Mutating a nanobody against a MazG domain protein

The target was a MazG nucleotide pyrophosphohydrolase domain protein.

Target sequence: MTAAPPPATNPSPVTLPPPGQDVSLRNVQDLIRSMFGEKDAARGPEATFLWFTEEVGELAGALRGGPKEELALEFADVLAWLATLANIAGVDLEEAVRAKYGGGCPRCGAAVCVCDPAKKP

Starting nanobody, numbered sequentially along the chain: QVQLVESGGGLVRTGGSLRLSCAASGSIGSKYFAKWYRQAPGLQREWIATISSRGRTLYASSVEGRFTGSRENEETVYLYLNNLEPEDTAVYYCEVELKHTRQTYWGQGTQVTVSS

Computed backbone of the complex, before any changes:
């Protein structure tokens, strides 16, 4: 059933849960950190932010039209670069989302926002 | 296979200017960052500039206002060095980082020497 373990000096790469299972924000951050963490740290946050904004531009282009499959890949790229930014900044995205949105709308508290449309949440 | 060649270095007097170029051979495309580093003898390599795939730039504080990076085309980036000082003497290196793999490639470097 199980294969022989790898040599003790070679940890396994991080992978996502199998298809059919949920993928958490932490899973994505761990994957990206494992795959690119050293390269991302060497590049630094300012250049990473520039690359992220250019990737958002690619997504904007894909939203104007084209195959659904290519659009999905652009969303994946944007998320991967956001995960890189969070990793460099030491931010846990799941914790950040829970802190801001976990109790409902950040302004009115409702699960479905009831704020006046003339005011921002 | 990507190969990078820096050129444009040389000997220049204090206050002088140079233009360094970094030319990529092979099919590199447009989706890469270019970076400039320098290394003076006995010192650690220092990042000095980044040029994004769309030509936006970042600079180290030590060179901001004096050095300017730009993209000429998909294969070539420049670094303009102005108001050079003896402390700018170093081997200057070009690095590119590809978007898809985040793989980096380095050139061999070009020597800049600034005389008093």
């Amino acid at each position: 059933m199980t294969a022989a373990p790898p040599p003790a000096t070679n940890p396994s790469p991080v992978t996502l849960p199998p298809p059919g299972q949920d993928v958490s924000l932490r899973n994505v951050q761990d994957l990206i950190r494992s795959m690119f963490g050293e390269k991302d740290a060497a590049r630094g946050p300012e250049a990473t932010f520039l690359w992220f904004t250019e990737e958002v531009g690619e997504l904007a282009g894909a939203l104007r039209g084209g195959p659904k499959e290519e659009l999905a890949l652009e969303f994946a790229d944007v998320l991967a670069w956001l995960a890189t930014l969070a990793n460099i900044a030491g931010v846990d995205l799941e914790e950040a989302v829970r802190a801001k949105y976990g109790g409902g709308c950040p302004r009115c508290g409702a699960a479905v926002c009831v704020c006046d449309p003339a005011k921002k949440p | 296979q990507v190969q990078l060649v820096e050129s444009g270095g040389g000997l220049v007097r204090t206050g002088g200017s140079l233009r360094l170029s970094c030319a990529a051979s092979g099919s590199i495309g447009s989706k890469y960052f270019a970076k400039w580093y320098r290394q003076a003898p006995g010192l650690q390599r220092e990042w000095i500039a980044t040029i994004s795939s769309r030509g936006r730039t970042l600079y180290a504080s030590s060179v901001e206002g004096r050095f300017t990076g730009s993209r000429e085309n998909e294969e070539t980036v420049y670094l303009y060095l102005n108001n050079l000082e003896p402390e700018d003497t170093a081997v200057y290196y070009c690095e590119v980082e590809l978007k898809h793999t985040r793989q980096t490639y380095w050139g061999q470097g070009t020597q800049v020497t600034v005389s008093s």

All structures and binding outcomes here were predicted by computation, and none was measured.

1. Phe33Gln, Ser53Tyr and Gln103Asp: a better predicted binder. In CDR1, Gln33 gave up phenylalanine's packing against target Ala47 and Leu50 but stayed against target Trp51 and hydrogen-bonded to it. In CDR2, Tyr53 exchanged a hydrogen bond to target Glu54 for packing across Trp51, Glu54 and Glu58. In CDR3, Asp103 turned a glancing contact with target Lys39 into a salt bridge, and binder Glu97 also reached Trp51. Any of these changes could have helped, and this mutant became the parent sequence.

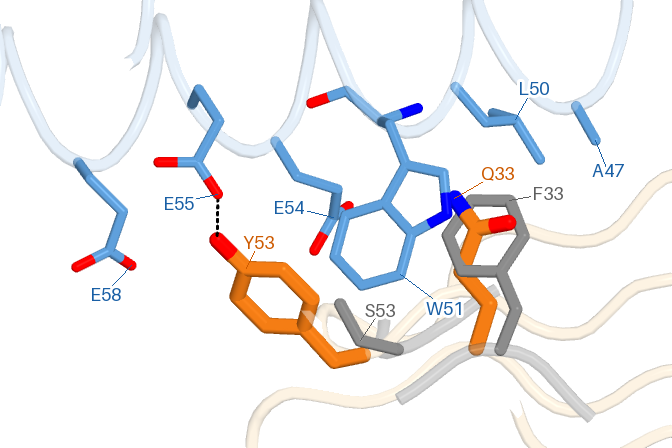
Phe33Gln and Ser53Tyr are shown near target Leu50, Trp51, Glu54 and Glu58, with old side chains gray, new ones orange and target residues blue. Here and below, any dashes link polar atoms that lie close in one sampled model; a bond that most other predictions lack is treated as absent in the text.

2. Gln33Leu with Arg56Gly was computed against the parent sequence, and the outcome was negative for binding. Leu33 still lay against target Trp51 but could not hydrogen-bond to it, while Gly56 lost arginine's hydrogen bond to target Thr53. Either loss may have outweighed a new salt bridge from binder Arg54 to target Glu54.

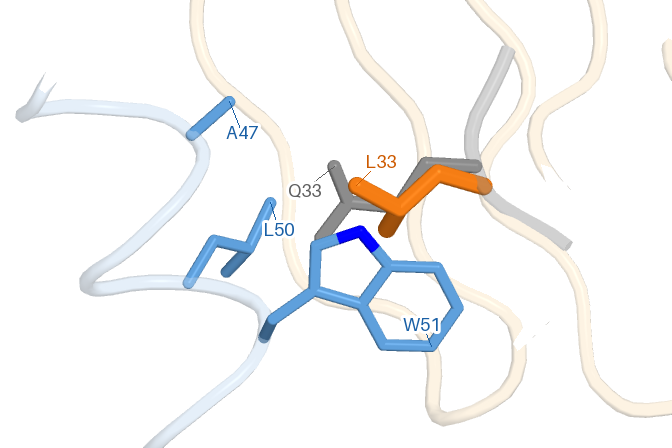
Gln33Leu is shown with target Ala47, Leu50 and Trp51.

3. Tyr53Ser and Leu58Ala in the binder were expected to leave affinity about the same. Ser53 replaced the ring's broad packing with hydrogen bonds to target Glu54, and Ala58 fell short of target Glu46 and Leu50. The polar contacts may have offset the lost packing, or that packing may have mattered little. The parent sequence was kept.

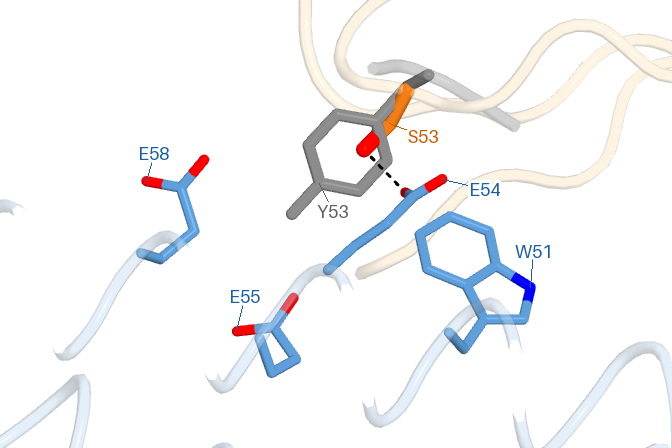
Tyr53Ser is shown with target Trp51, Glu54, Glu55 and Glu58.

4. With Ser52Leu and Arg54Ser, predicted binding improved. Leu52 rested against target Glu54 without serine's hydrogen bond, while Ser54 gave up a salt bridge to target Glu58 and added a hydrogen bond to Glu54. Binder Gln33 now bonded to that glutamate too, suggesting a better arrangement of partners around its carboxylate. Both mutations entered the parent sequence.

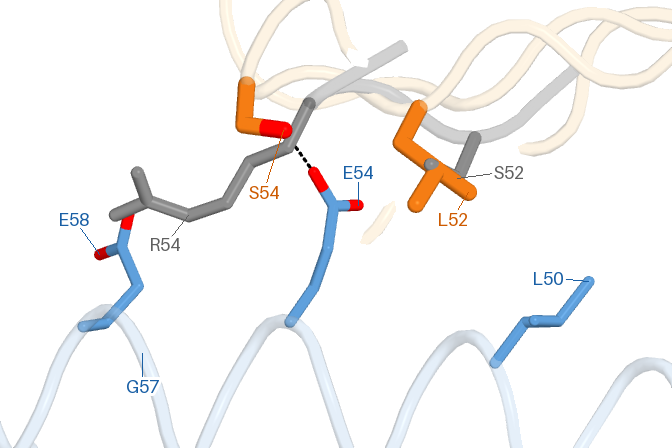
Ser52Leu and Arg54Ser are shown with target Leu50, Glu54 and Glu58.

5. Thr101Ser: essentially no change in predicted binding. Either residue made a backbone hydrogen bond with target Lys39, so threonine's methyl group appeared unimportant. The parent sequence retained Thr101.

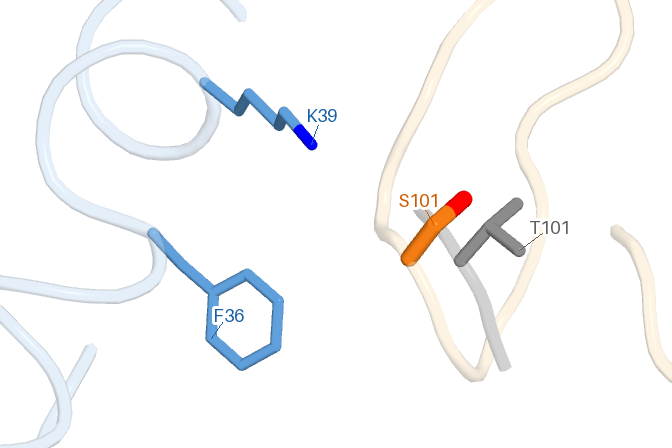
Thr101Ser is shown with target Phe36 and Lys39.

6. Compared with the parent sequence, Gln33Phe with Tyr53Ser was computed to be negative for binding. Phe33 lay against target Leu50, Trp51 and Glu54 but lost glutamine's hydrogen bonds. Ser53 only grazed the surface where tyrosine had packed and bonded to target Glu54, Glu55 and Glu58. Since Ser53 had been tolerated in mutant 3, losing Gln33 was the likelier cause, although the neighboring residues had since changed.

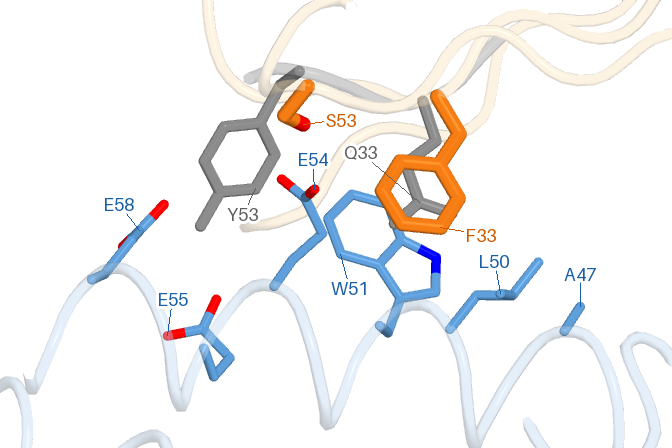
Gln33Phe and Tyr53Ser are shown with target Leu50, Trp51, Glu54 and Glu58.

7. Lys99Tyr, Arg102Phe and Asp103Tyr were expected to lower affinity greatly, and the mutant could not be placed reliably on the target. In the parent sequence, Lys99 had formed salt bridges with target Glu55 and Asp77, Arg102 with target Asp40, and Asp103 with target Lys39. Neutral aromatic rings presumably could not replace this charge pairing.

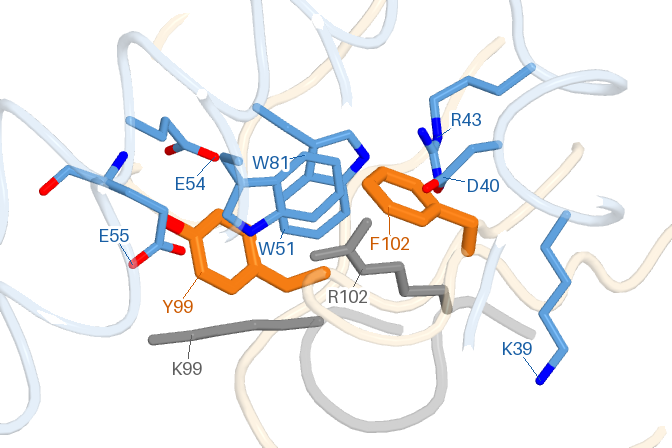
Lys99Tyr and Arg102Phe are overlaid on the parent's pose, near target Asp40, Trp51, Glu55 and Trp81.

8. With Leu52Arg and Arg102Val, predicted binding suffered badly, and no dependable complex emerged. Leu52 had touched target Glu54. Arg102 had lain against target Phe36, Lys39 and Trp81 while bonding to Asp40 and Thr84. A short, nonpolar valine was unlikely to do both jobs, though Arg52 may also have contributed.

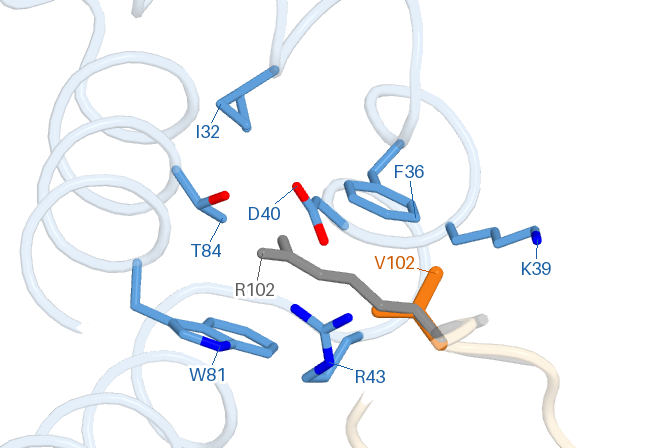
Arg102Val is overlaid on the parent's pose, near target Phe36, Asp40, Trp81 and Thr84.

9. Tyr53Phe, Ser54Met and Glu97Pro: a far worse predicted binder, whose position on the target was uncertain. The mutations removed CDR2 hydroxyls facing the target's glutamates, along with the carboxylate that had bonded to target Arg43 and Trp51. Proline might also have distorted the base of CDR3, but these effects could not be separated.

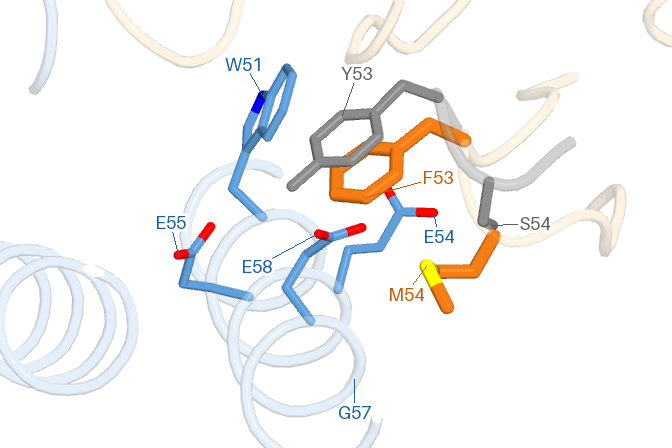
Tyr53Phe and Ser54Met are shown with target Trp51, Glu54, Glu55 and Glu58.

10. Tyr53Asp with Glu97Gly was computed against the parent sequence and came out negative for binding. Asp53 lost the ring's packing and brought a negative charge close to target Glu54 and Glu58. Gly97 lost the salt bridge to target Arg43 and scarcely reached Trp51. Repulsion and lost contacts were both plausible causes.

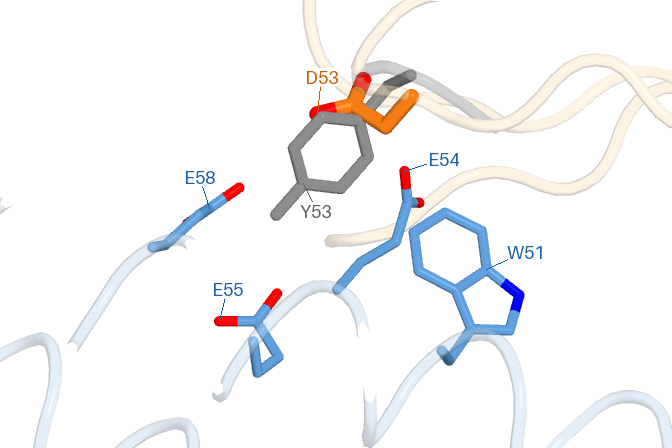
Tyr53Asp is shown with target Trp51, Glu54, Glu55 and Glu58.

11. Glu97Arg and Arg102Tyr were expected to lower affinity sharply, leaving no trustworthy model of the contacts. Judging from the parent sequence, Arg97 would have faced a like charge in target Arg43, and Tyr102 would have forfeited the salt bridge to target Asp40.

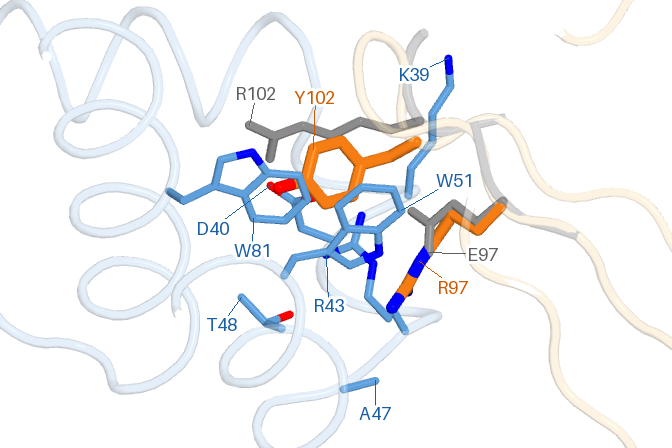
Glu97Arg and Arg102Tyr are overlaid on the parent's pose, near target Asp40, Arg43, Trp51 and Trp81.

12. With Glu97Asp and Asp103Arg, predicted binding suffered severely, and the binding geometry was unresolved. Asp97 kept its charge but may have been too short to engage target Arg43 and Trp51. Arg103 put a positive charge where aspartate had paired with target Lys39, which could equally have been responsible.

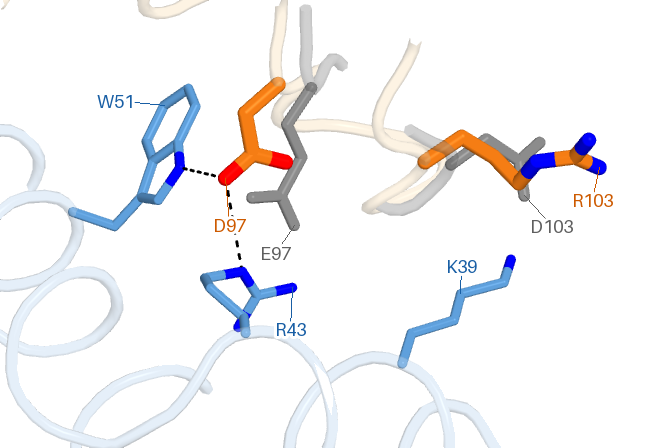
Glu97Asp and Asp103Arg are shown with target Lys39, Arg43 and Trp51.

13. Arg102His: a far worse predicted binder. Histidine still nestled against target Phe36, Lys39 and Trp81, and it hydrogen-bonded to Asp40 and Arg43. However, the salt bridge to target Asp40 and the hydrogen bond to Thr84 were gone. This mutation isolated the importance of Arg102 and suggested that its charge and reach mattered beyond filling the space, even with the positive target Arg43 nearby.

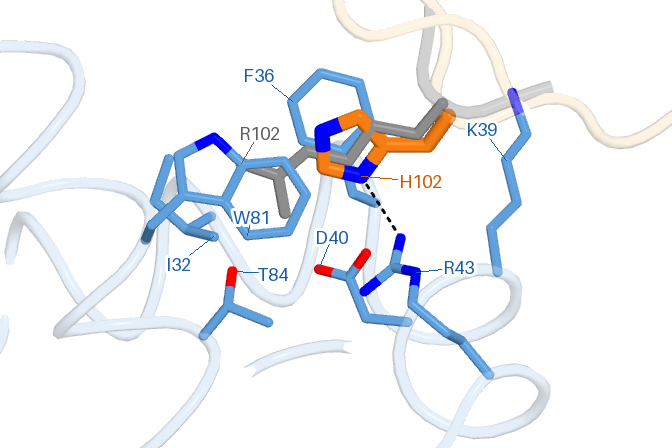
Arg102His is shown with target Phe36, Asp40, Arg43, Trp81 and Thr84.

14. Against the parent sequence, the computed outcome of Leu58Met was about flat for binding. One hydrophobic side chain replaced another of similar size against target Leu50, and the mutation was not kept.

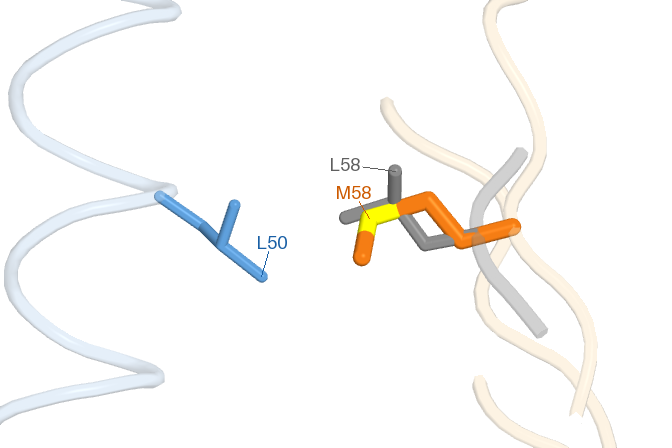
Leu58Met is shown with target Leu50.

15. Leu58His in the binder was expected to raise affinity for the target. Histidine leaned on target Leu50 as leucine and methionine had, so the contacts did not explain the gain. His58 joined the parent sequence.

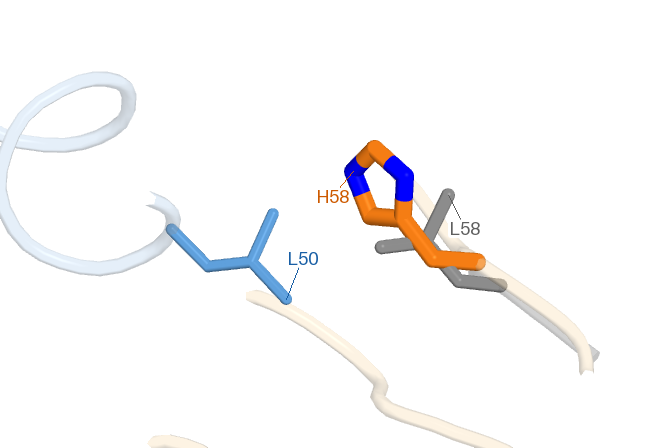
Leu58His is shown with target Leu50.

16. With Lys31Val, predicted binding suffered greatly, and the nanobody had no reliable placement. Lys31 had formed a salt bridge with target Glu58, which valine could not make. Because nothing else was mutated, the result pointed to the value of a positive charge beside this acidic stretch.

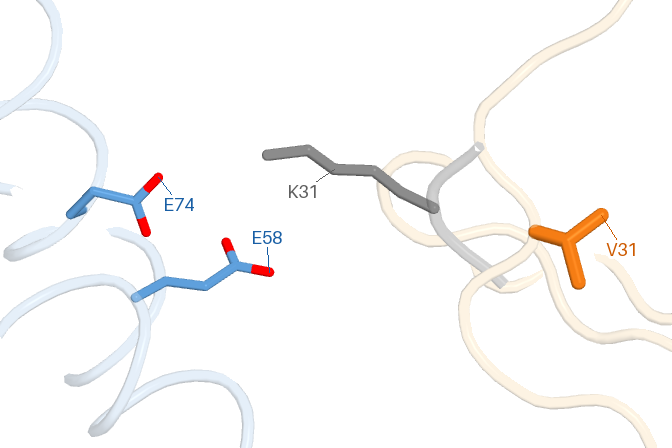
Lys31Val is shown with target Glu58 and Glu74.

17. Thr50Glu and Leu52Phe: a worse predicted binder. Glu50 nearly lost threonine's contact with target Leu50, while Phe52 spread beyond target Glu54 onto Leu50 and Trp51. Binder Arg56 and Lys99 gained salt bridges, and Tyr53 bonded to target Glu58, but binder Gln33 and Tyr53 lost hydrogen bonds to Glu54. The larger ring may have disturbed that network, or a charge may have suited the leucine surface poorly.

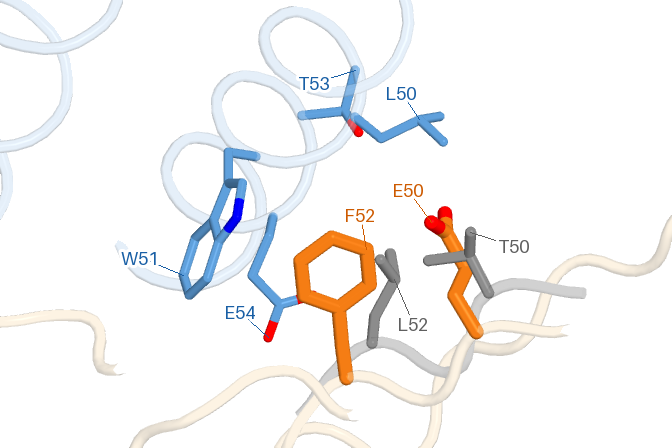
Thr50Glu and Leu52Phe are shown with target Leu50, Trp51, Thr53 and Glu54.

18. Leu52Pro, Thr101Lys and Arg102Gly were computed against the parent sequence, with a strongly negative outcome for binding and no credible complex. Losing the arginine that reached target Asp40 and Thr84 could have sufficed, given mutant 13. Proline may also have strained CDR2, and Lys101 would have added positive charge near target Lys39.

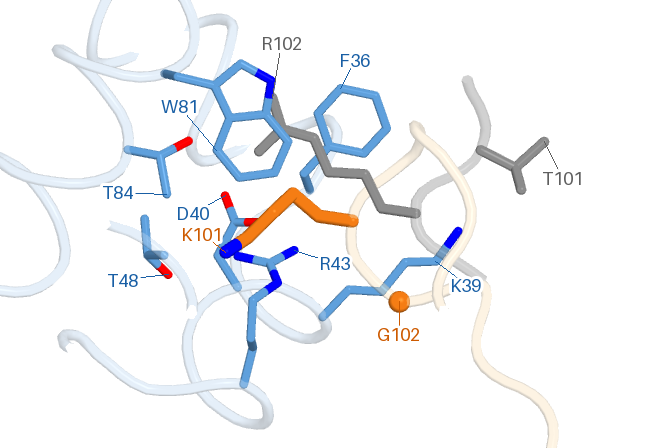
Thr101Lys and Arg102Gly are overlaid on the parent's pose, near target Phe36, Lys39, Asp40 and Trp81.

19. Tyr53Lys, Glu97Gln and Asp103Asn were expected to lower affinity. Lys53 formed salt bridges with target Glu55 and Glu58, and Glu58 gained binder Lys99 as a partner while losing Lys31. Gln97 and Asn103 replaced salt bridges to target Arg43 and Lys39 with hydrogen bonds, and binder Thr50 and His58 came away from target Leu50. The new charge pairs apparently did not make up for these losses.

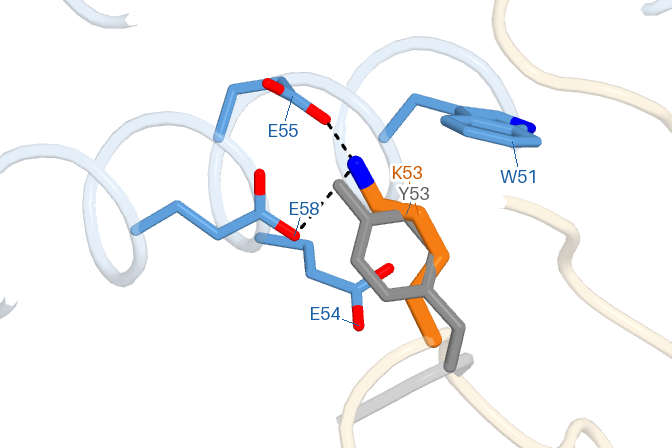
Tyr53Lys is shown with target Trp51, Glu54, Glu55 and Glu58.

The best design overall was mutant 15, carrying Phe33Gln, Ser52Leu, Ser53Tyr, Arg54Ser, Leu58His and Gln103Asp. It was predicted to bind far better than the starting nanobody, with moderate confidence in the modelled interface.

Final sequence: QVQLVESGGGLVRTGGSLRLSCAASGSIGSKYQAKWYRQAPGLQREWIATILYSGRTHYASSVEGRFTGSRENEETVYLYLNNLEPEDTAVYYCEVELKHTRDTYWGQGTQVTVSS

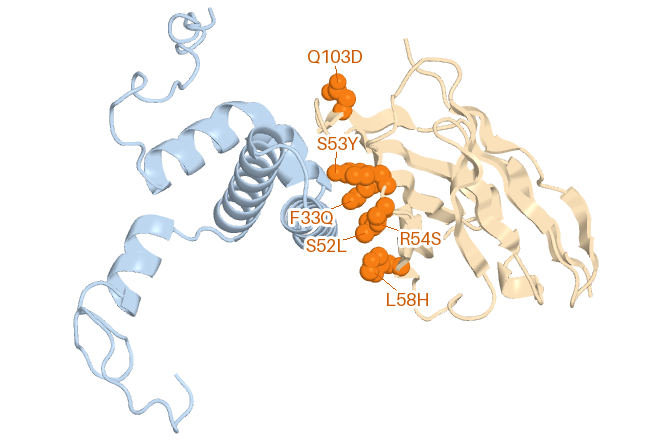
The final complex is shown with the target pale blue, the binder pale orange and the side chains that differ from the start as orange spheres.

The predictions favored a binder that matched the charges on the target's helices. The clearest evidence, from single mutations, supported Arg102, reaching target Asp40 and Thr84 alongside Phe36 and Trp81, and Lys31, opposite target Glu58. Combined mutations also supported binder Glu97 against target Arg43 and Trp51, Asp103 against target Lys39 and, less directly, Lys99 against target Glu55 and Asp77.

Around target Trp51 and Glu54, the favored designs combined packing with hydrogen bonding, using binder Gln33, Leu52, Tyr53 and Ser54, though none was tested alone. Against target Leu50, histidine was preferred to leucine or methionine at binder position 58, while position 101 accepted either threonine or serine.

The predictions argued against replacing binder Arg102 or Lys31, and against mutants that shortened, neutralized or reversed the CDR3 acids or placed an acid beside the target's glutamates. Extra packing or new salt bridges were no guarantee of better predicted binding when established polar contacts were lost along the way.